# Antibody Fv design against the Paenibacillus HicA toxin

The target was HicA, the toxin of a Paenibacillus toxin-antitoxin system, or possibly one domain of it. The site spanned a helical face, an acidic loop and the adjoining strand.

Target sequence: MSKQMSEHEAFELEKLDIERLVEQGYRICSVREHLEGAHVTWAHPDFPGENVEQHVGTASGRKWFSHILIRQLQEQRSA

Starting Fv: VH: QVQLVQSGAEVKKPGSSVKVSCKVSGGTFGDYTINWVRQAPGQGLEWMGRISAKKGKTNYAQKFQGRVTITADESTSTAYMELSSLRSEDTAVYYCARSVKGFSLDIWGQGTMVTVSS VL: DIQMTQSPSSLSASVGDRVTITCQASQDIRTFLNWYQHKPGKAPNLLISDATTLQTGVPSRFSGSGSGTHFTFTISSLQPEDIATYYCQHSLDIRSSTFGQGTKLEIK

HC and LC mark the antibody's heavy and light chains, and unprefixed residues belong to the target. Numbering is sequential along each chain. Initially, the HC surrounded the loop from D46 to N51, while the LC mainly met the helix from D17 to Q24. All complexes were computer models, so every outcome is a prediction and not a measurement.

## CDR-L3 and the HC contacts around F47 and E50

Round 1 introduced LC D93→A/I94→V. LC D93 only grazed Q24, whereas LC I94 lay against Q24, Y26, H44 and F47 and hydrogen-bonded to Q24 through its backbone. The pair was predicted to be severely damaging, and no reliable complex emerged. Valine may have underfilled that pocket, but the two effects could not be separated.

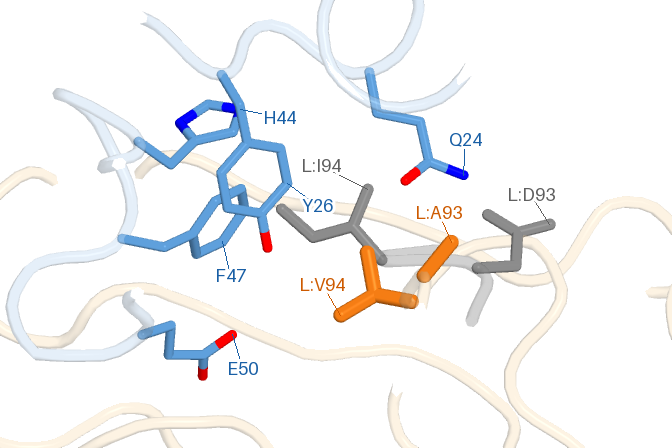
LC D93→A/I94→V near Q24, Y26, H44 and F47, with old side chains gray, new ones orange and target residues blue. Here and below, any dashes link polar atoms that lie close in one sampled model; the description keeps to bonds found in a majority of the models.

Round 2 tried HC K57→R, replacing a lysine that rested on D46 and F47. This was predicted to be highly damaging, leaving the binding mode uncertain. Since the charge was preserved, the broader guanidinium group may have fitted poorly.

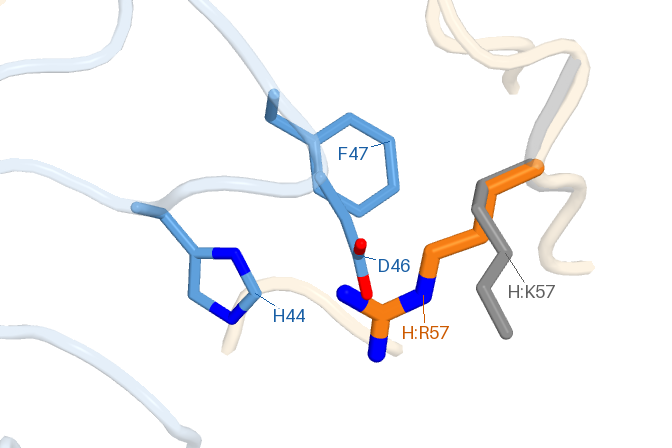
HC K57→R, overlaid on the earlier pose, beside H44, D46 and F47.

In round 3, HC K101→L altered a residue that shared a backbone hydrogen bond with G49. The substitution was predicted to be strongly damaging, and the Fv could not be placed reliably. Leucine can make the same bond, so the contacts did not explain the loss.

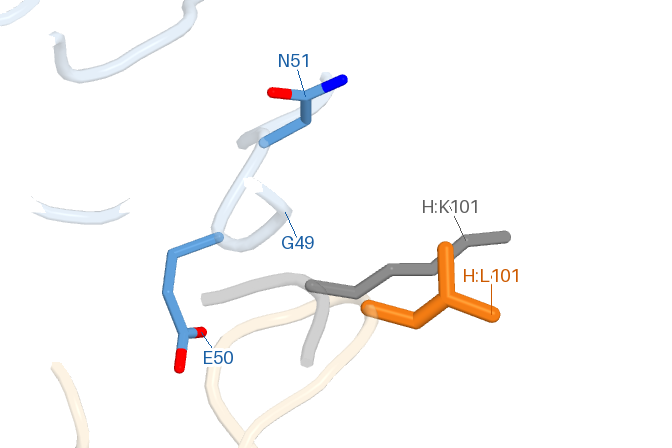
HC K101→L, overlaid on the earlier pose, with G49, E50 and N51.

Round 4 made HC T33→Y, where threonine touched F47 and E50 and hydrogen-bonded to the latter. A severely damaging effect was predicted, with no dependable pose. The large ring probably could not occupy the space that suited a small hydroxyl side chain.

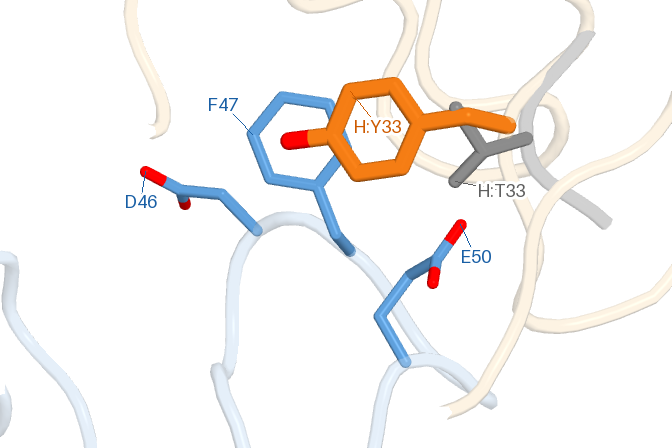
HC T33→Y, superimposed on the earlier pose, near D46, F47 and E50.

HC S99→G, in round 5, removed another hydroxyl bonded to E50. It was predicted to be tolerated, about level with the incumbent, and was not retained. Glycine only brushed E50, while HC T33 lost its bond to E50 and HC R50 its contact with F47. A new contact between HC D31 and P48 may have compensated.

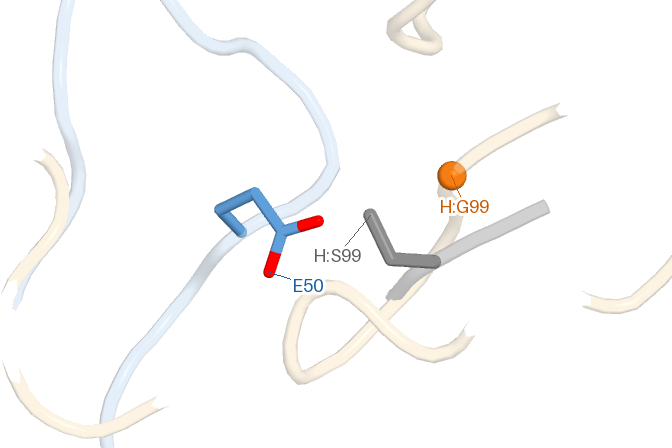
HC S99→G beside E50.

Round 6 tested HC F103→I. The phenylalanine sat against F47 and E50, with its backbone bonded to E50. Isoleucine was predicted to be highly damaging and gave no trustworthy arrangement, suggesting that a branched side chain could not stand in for the flat ring.

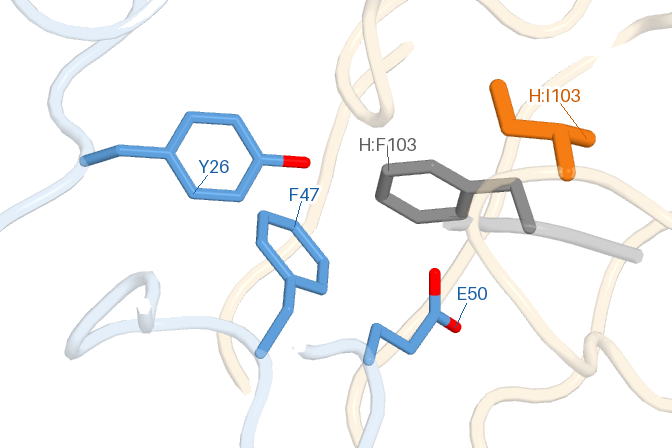
HC F103→I with Y26, F47 and E50.

Round 7 combined HC F103→Y/LC R30→K, adding a hydroxyl to that ring and replacing an arginine salt-bridged to D17. Together they were predicted to be severely damaging, and the pose was unresolved. Burying the hydroxyl may have been costly, although this round alone could not assign the cause.

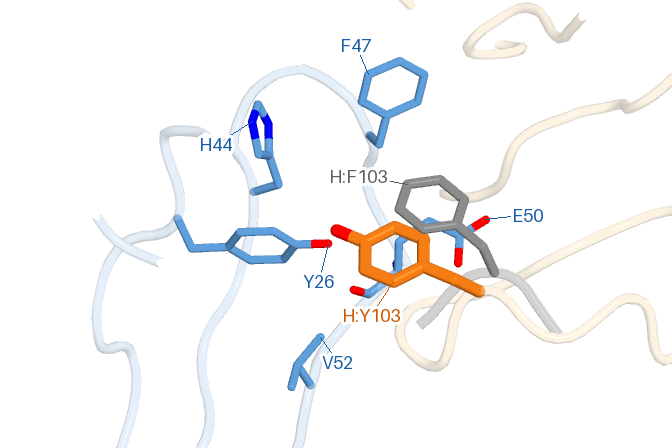
HC F103→Y, overlaid on the earlier pose, among Y26, H44, F47, E50 and V52.

In round 8, LC I94→L reshaped the side chain nestled among Q24, Y26, H44 and F47. Even this isomer was predicted to be strongly damaging, with no reliable complex. The pocket appeared sensitive to branching as well as volume.

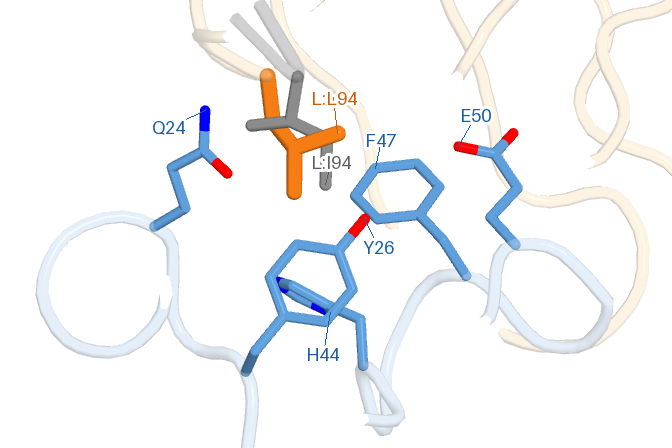
LC I94→L against Q24, Y26, H44 and F47.

## The loop rim from D46 to G49, and the strand at V52

Round 9 made HC K55→R, where lysine lay across D46 and P48. The substitution was predicted to be damaging, and its contacts could not be established. Positive charge near D46 was apparently not sufficient.

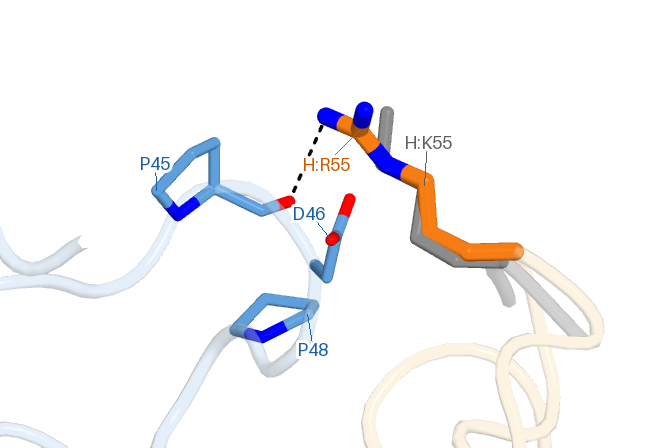
HC K55→R beside P45, D46 and P48.

Round 10 shortened the same lysine with HC K55→S. Serine was also predicted to be damaging, again without a dependable pose. It probably offered too little nonpolar surface to cover P48.

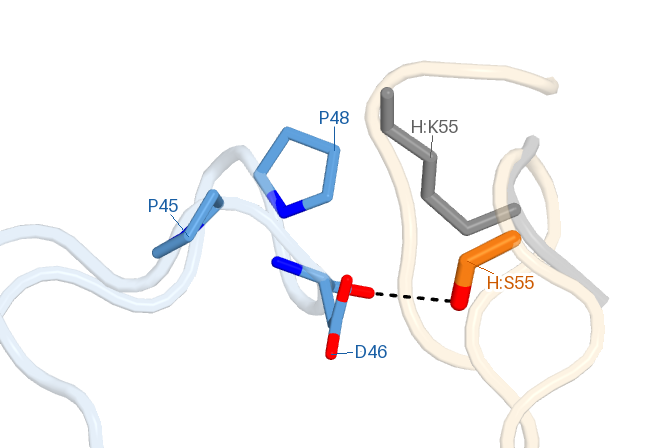
HC K55→S beside P45, D46 and P48.

HC V100→F, in round 11, enlarged a residue that scarcely reached G49 and E50. It was predicted to be advantageous, and the variant became the incumbent. The ring settled against G49, whose lack of a side chain plausibly left the backbone open to a flat partner.

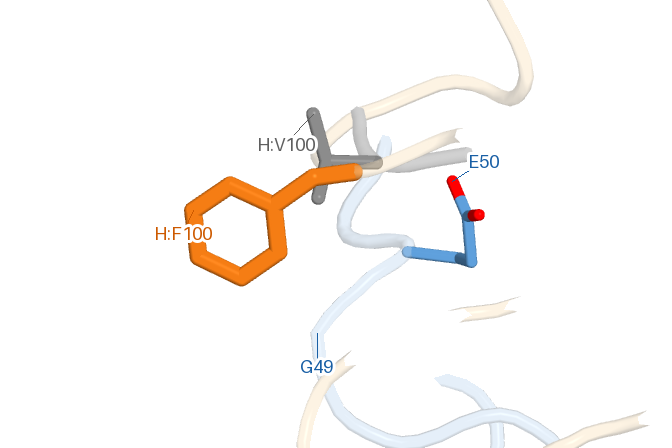
HC V100→F near G49 and E50.

Round 12 paired HC K55→I/LC F32→R, at positions that touched D46 and P48, and V52, respectively. The combination was predicted to be advantageous and was carried forward. Both new residues kept those contacts, and LC Q27 gained a hydrogen bond to R20. Compact, nonpolar isoleucine may have suited the proline better than lysine, arginine or serine, while LC R32 may have complemented the acidic surface. Neither substitution was tested alone.

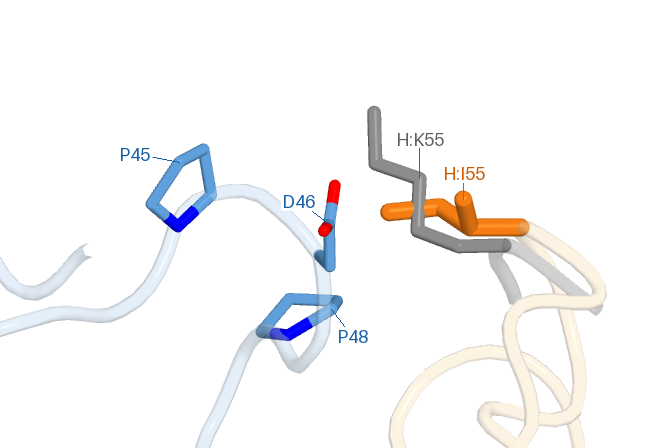
HC K55→I with P45, D46 and P48.

## The Q24 pocket and the helical face

Round 13 introduced HC I55→A/LC I94→Y, trimming the side chain over D46 and P48 and enlarging the one against Q24, H44 and F47. The pair was predicted to be severely damaging and yielded no credible pose. Lost coverage, crowding or both could have been responsible.

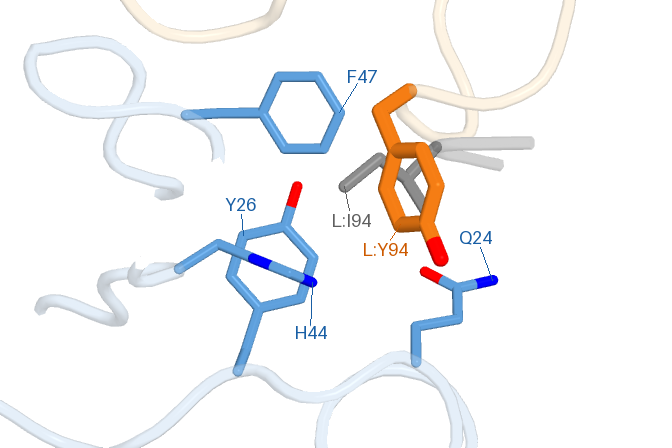
LC I94→Y from the paired substitution, with Q24, Y26, H44 and F47.

Round 14 placed LC I94→Y alone in the same pocket. It was predicted to be highly damaging by itself. Tyrosine still touched Q24, H44 and F47 and bonded to the Q24 backbone, but the hydrogen bonds from HC F100 to E50, HC G102 to N51 and LC Q27 to R20 disappeared. LC R30 also came close to the like-charged R20. The ring seemed to fit only by displacing the wider interface.

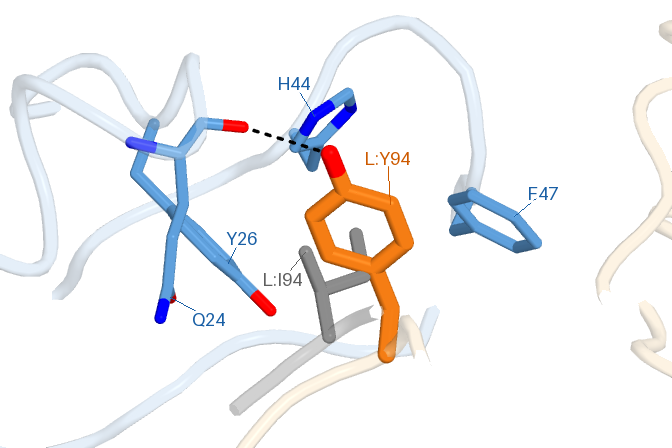
LC I94→Y alone, with Q24, Y26, H44 and F47.

In round 15, LC R30→K changed an arginine that now simply rested against D17. Lysine was predicted to be tolerated, with no clear gain, so the incumbent stayed. It kept the D17 contact, although LC Q27 and LC D28 lost their hydrogen bonds to R20. Either long cation seemed adequate, which pointed to HC F103→Y as the likelier problem in round 7, albeit on a different background.

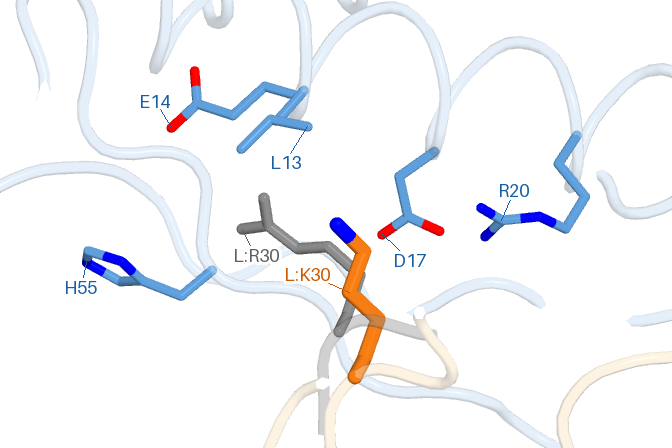
LC R30→K near L13, E14, D17 and R20.

## CDR-H3 at E50 and the base of CDR-L3

Round 16 tried HC S99→N at the serine hydrogen-bonded to E50. A strongly damaging effect was predicted. Asparagine kept that bond and pressed against E50, but HC T33 lost its packing there, and HC F100 lost both its G49 contact and its backbone bond to E50. Given that glycine had been tolerated, space probably mattered more here than the hydrogen bond.

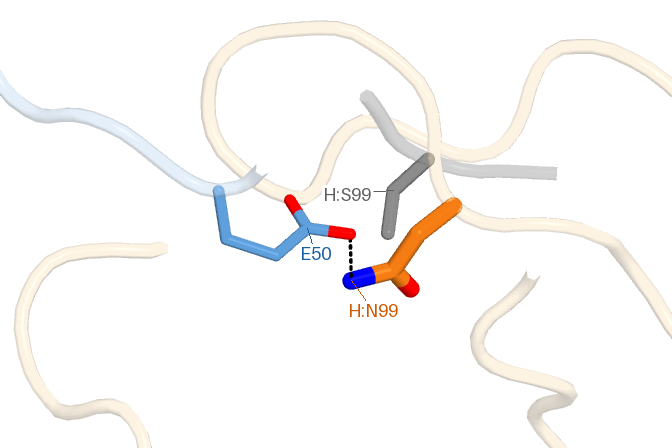
HC S99→N beside E50.

Round 17 made HC K101→Y, where the lysine's backbone bonded to G49 and E50. Tyrosine was predicted to be severely damaging, with no reliable placement. As with leucine, the contacts offered no direct explanation, though both substitutions removed a positive charge near an acidic loop.

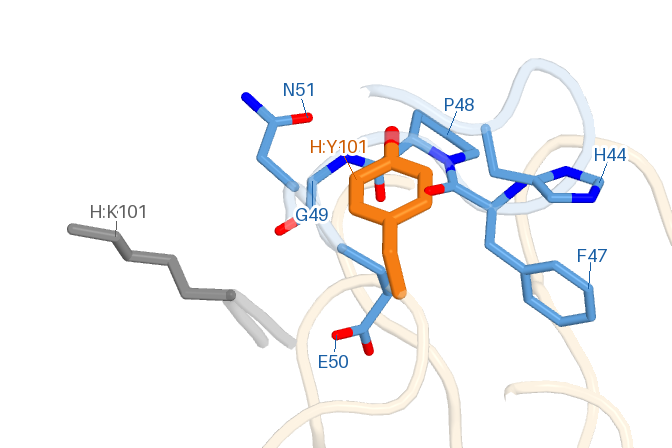
HC K101→Y, superimposed on the earlier pose, near P48, G49, E50 and N51.

In round 18, LC S91→F enlarged a residue that had no persistent contact with the target. It was predicted to be advantageous and joined the incumbent. Phenylalanine made no lasting target contact either, but HC R50 gained a salt bridge to E50. Meanwhile, HC F100 left G49, and both HC F100 and HC K101 lost backbone bonds to E50. The benefit was presumably indirect, perhaps through repacking between the antibody's loops.

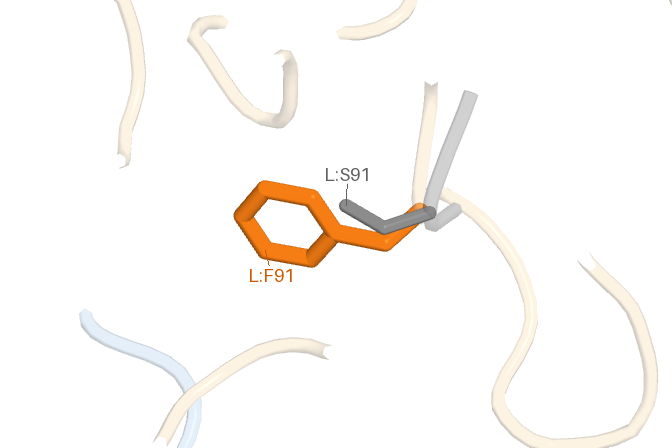
LC S91→F, with no target residue close enough to be drawn.

## The whole interface

The best design carried HC K55→I/V100→F and LC F32→R/S91→F. It was predicted to be far better than the starting Fv, with a confidently modeled interface.

Final Fv: VH: QVQLVQSGAEVKKPGSSVKVSCKVSGGTFGDYTINWVRQAPGQGLEWMGRISAKIGKTNYAQKFQGRVTITADESTSTAYMELSSLRSEDTAVYYCARSFKGFSLDIWGQGTMVTVSS VL: DIQMTQSPSSLSASVGDRVTITCQASQDIRTRLNWYQHKPGKAPNLLISDATTLQTGVPSRFSGSGSGTHFTFTISSLQPEDIATYYCQHFLDIRSSTFGQGTKLEIK

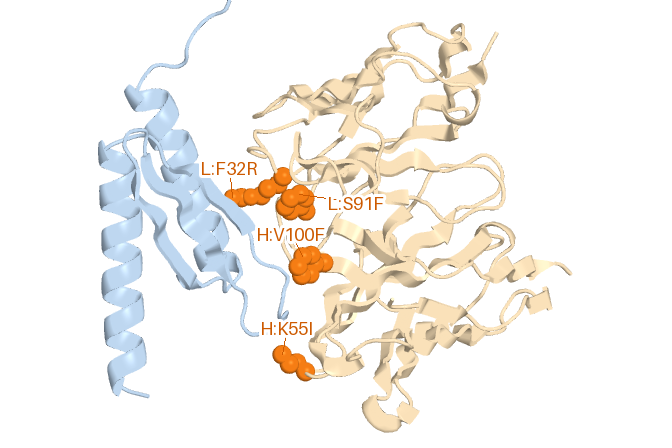
The final complex, with the target pale blue, the Fv pale orange and side chains that differ from the start as orange spheres.

On the loop, the predictions favored surrounding F47 with HC T33, HC R50, HC S52, HC K57 and HC N59, and covering D46 and P48 with nonpolar HC I55, adopted together with LC R32. E50 took a salt bridge from HC R50 and hydrogen bonds from small HC S99 and the HC F103 backbone. HC K101 and HC G102 paired with the backbone at G49 and N51. Phenylalanine was favored at HC 100, HC 103 and LC 91, although none of these rings packed steadily against the target in the final model.

Toward the helix, the predictions favored isoleucine at LC 94, seated among Q24, Y26, H44 and F47, with backbone bonds from LC L92 and LC I94 to Q24. Cations met the acidic residues: LC R32 formed a salt bridge with D17, LC R95 formed one with E23, and LC 30 accepted arginine or lysine.

The predictions argued against extra bulk at HC 33 or HC 99, reshaping LC I94 or HC F103, leucine or tyrosine at HC 101, serine at HC 55, and arginine at HC 55 or HC 57.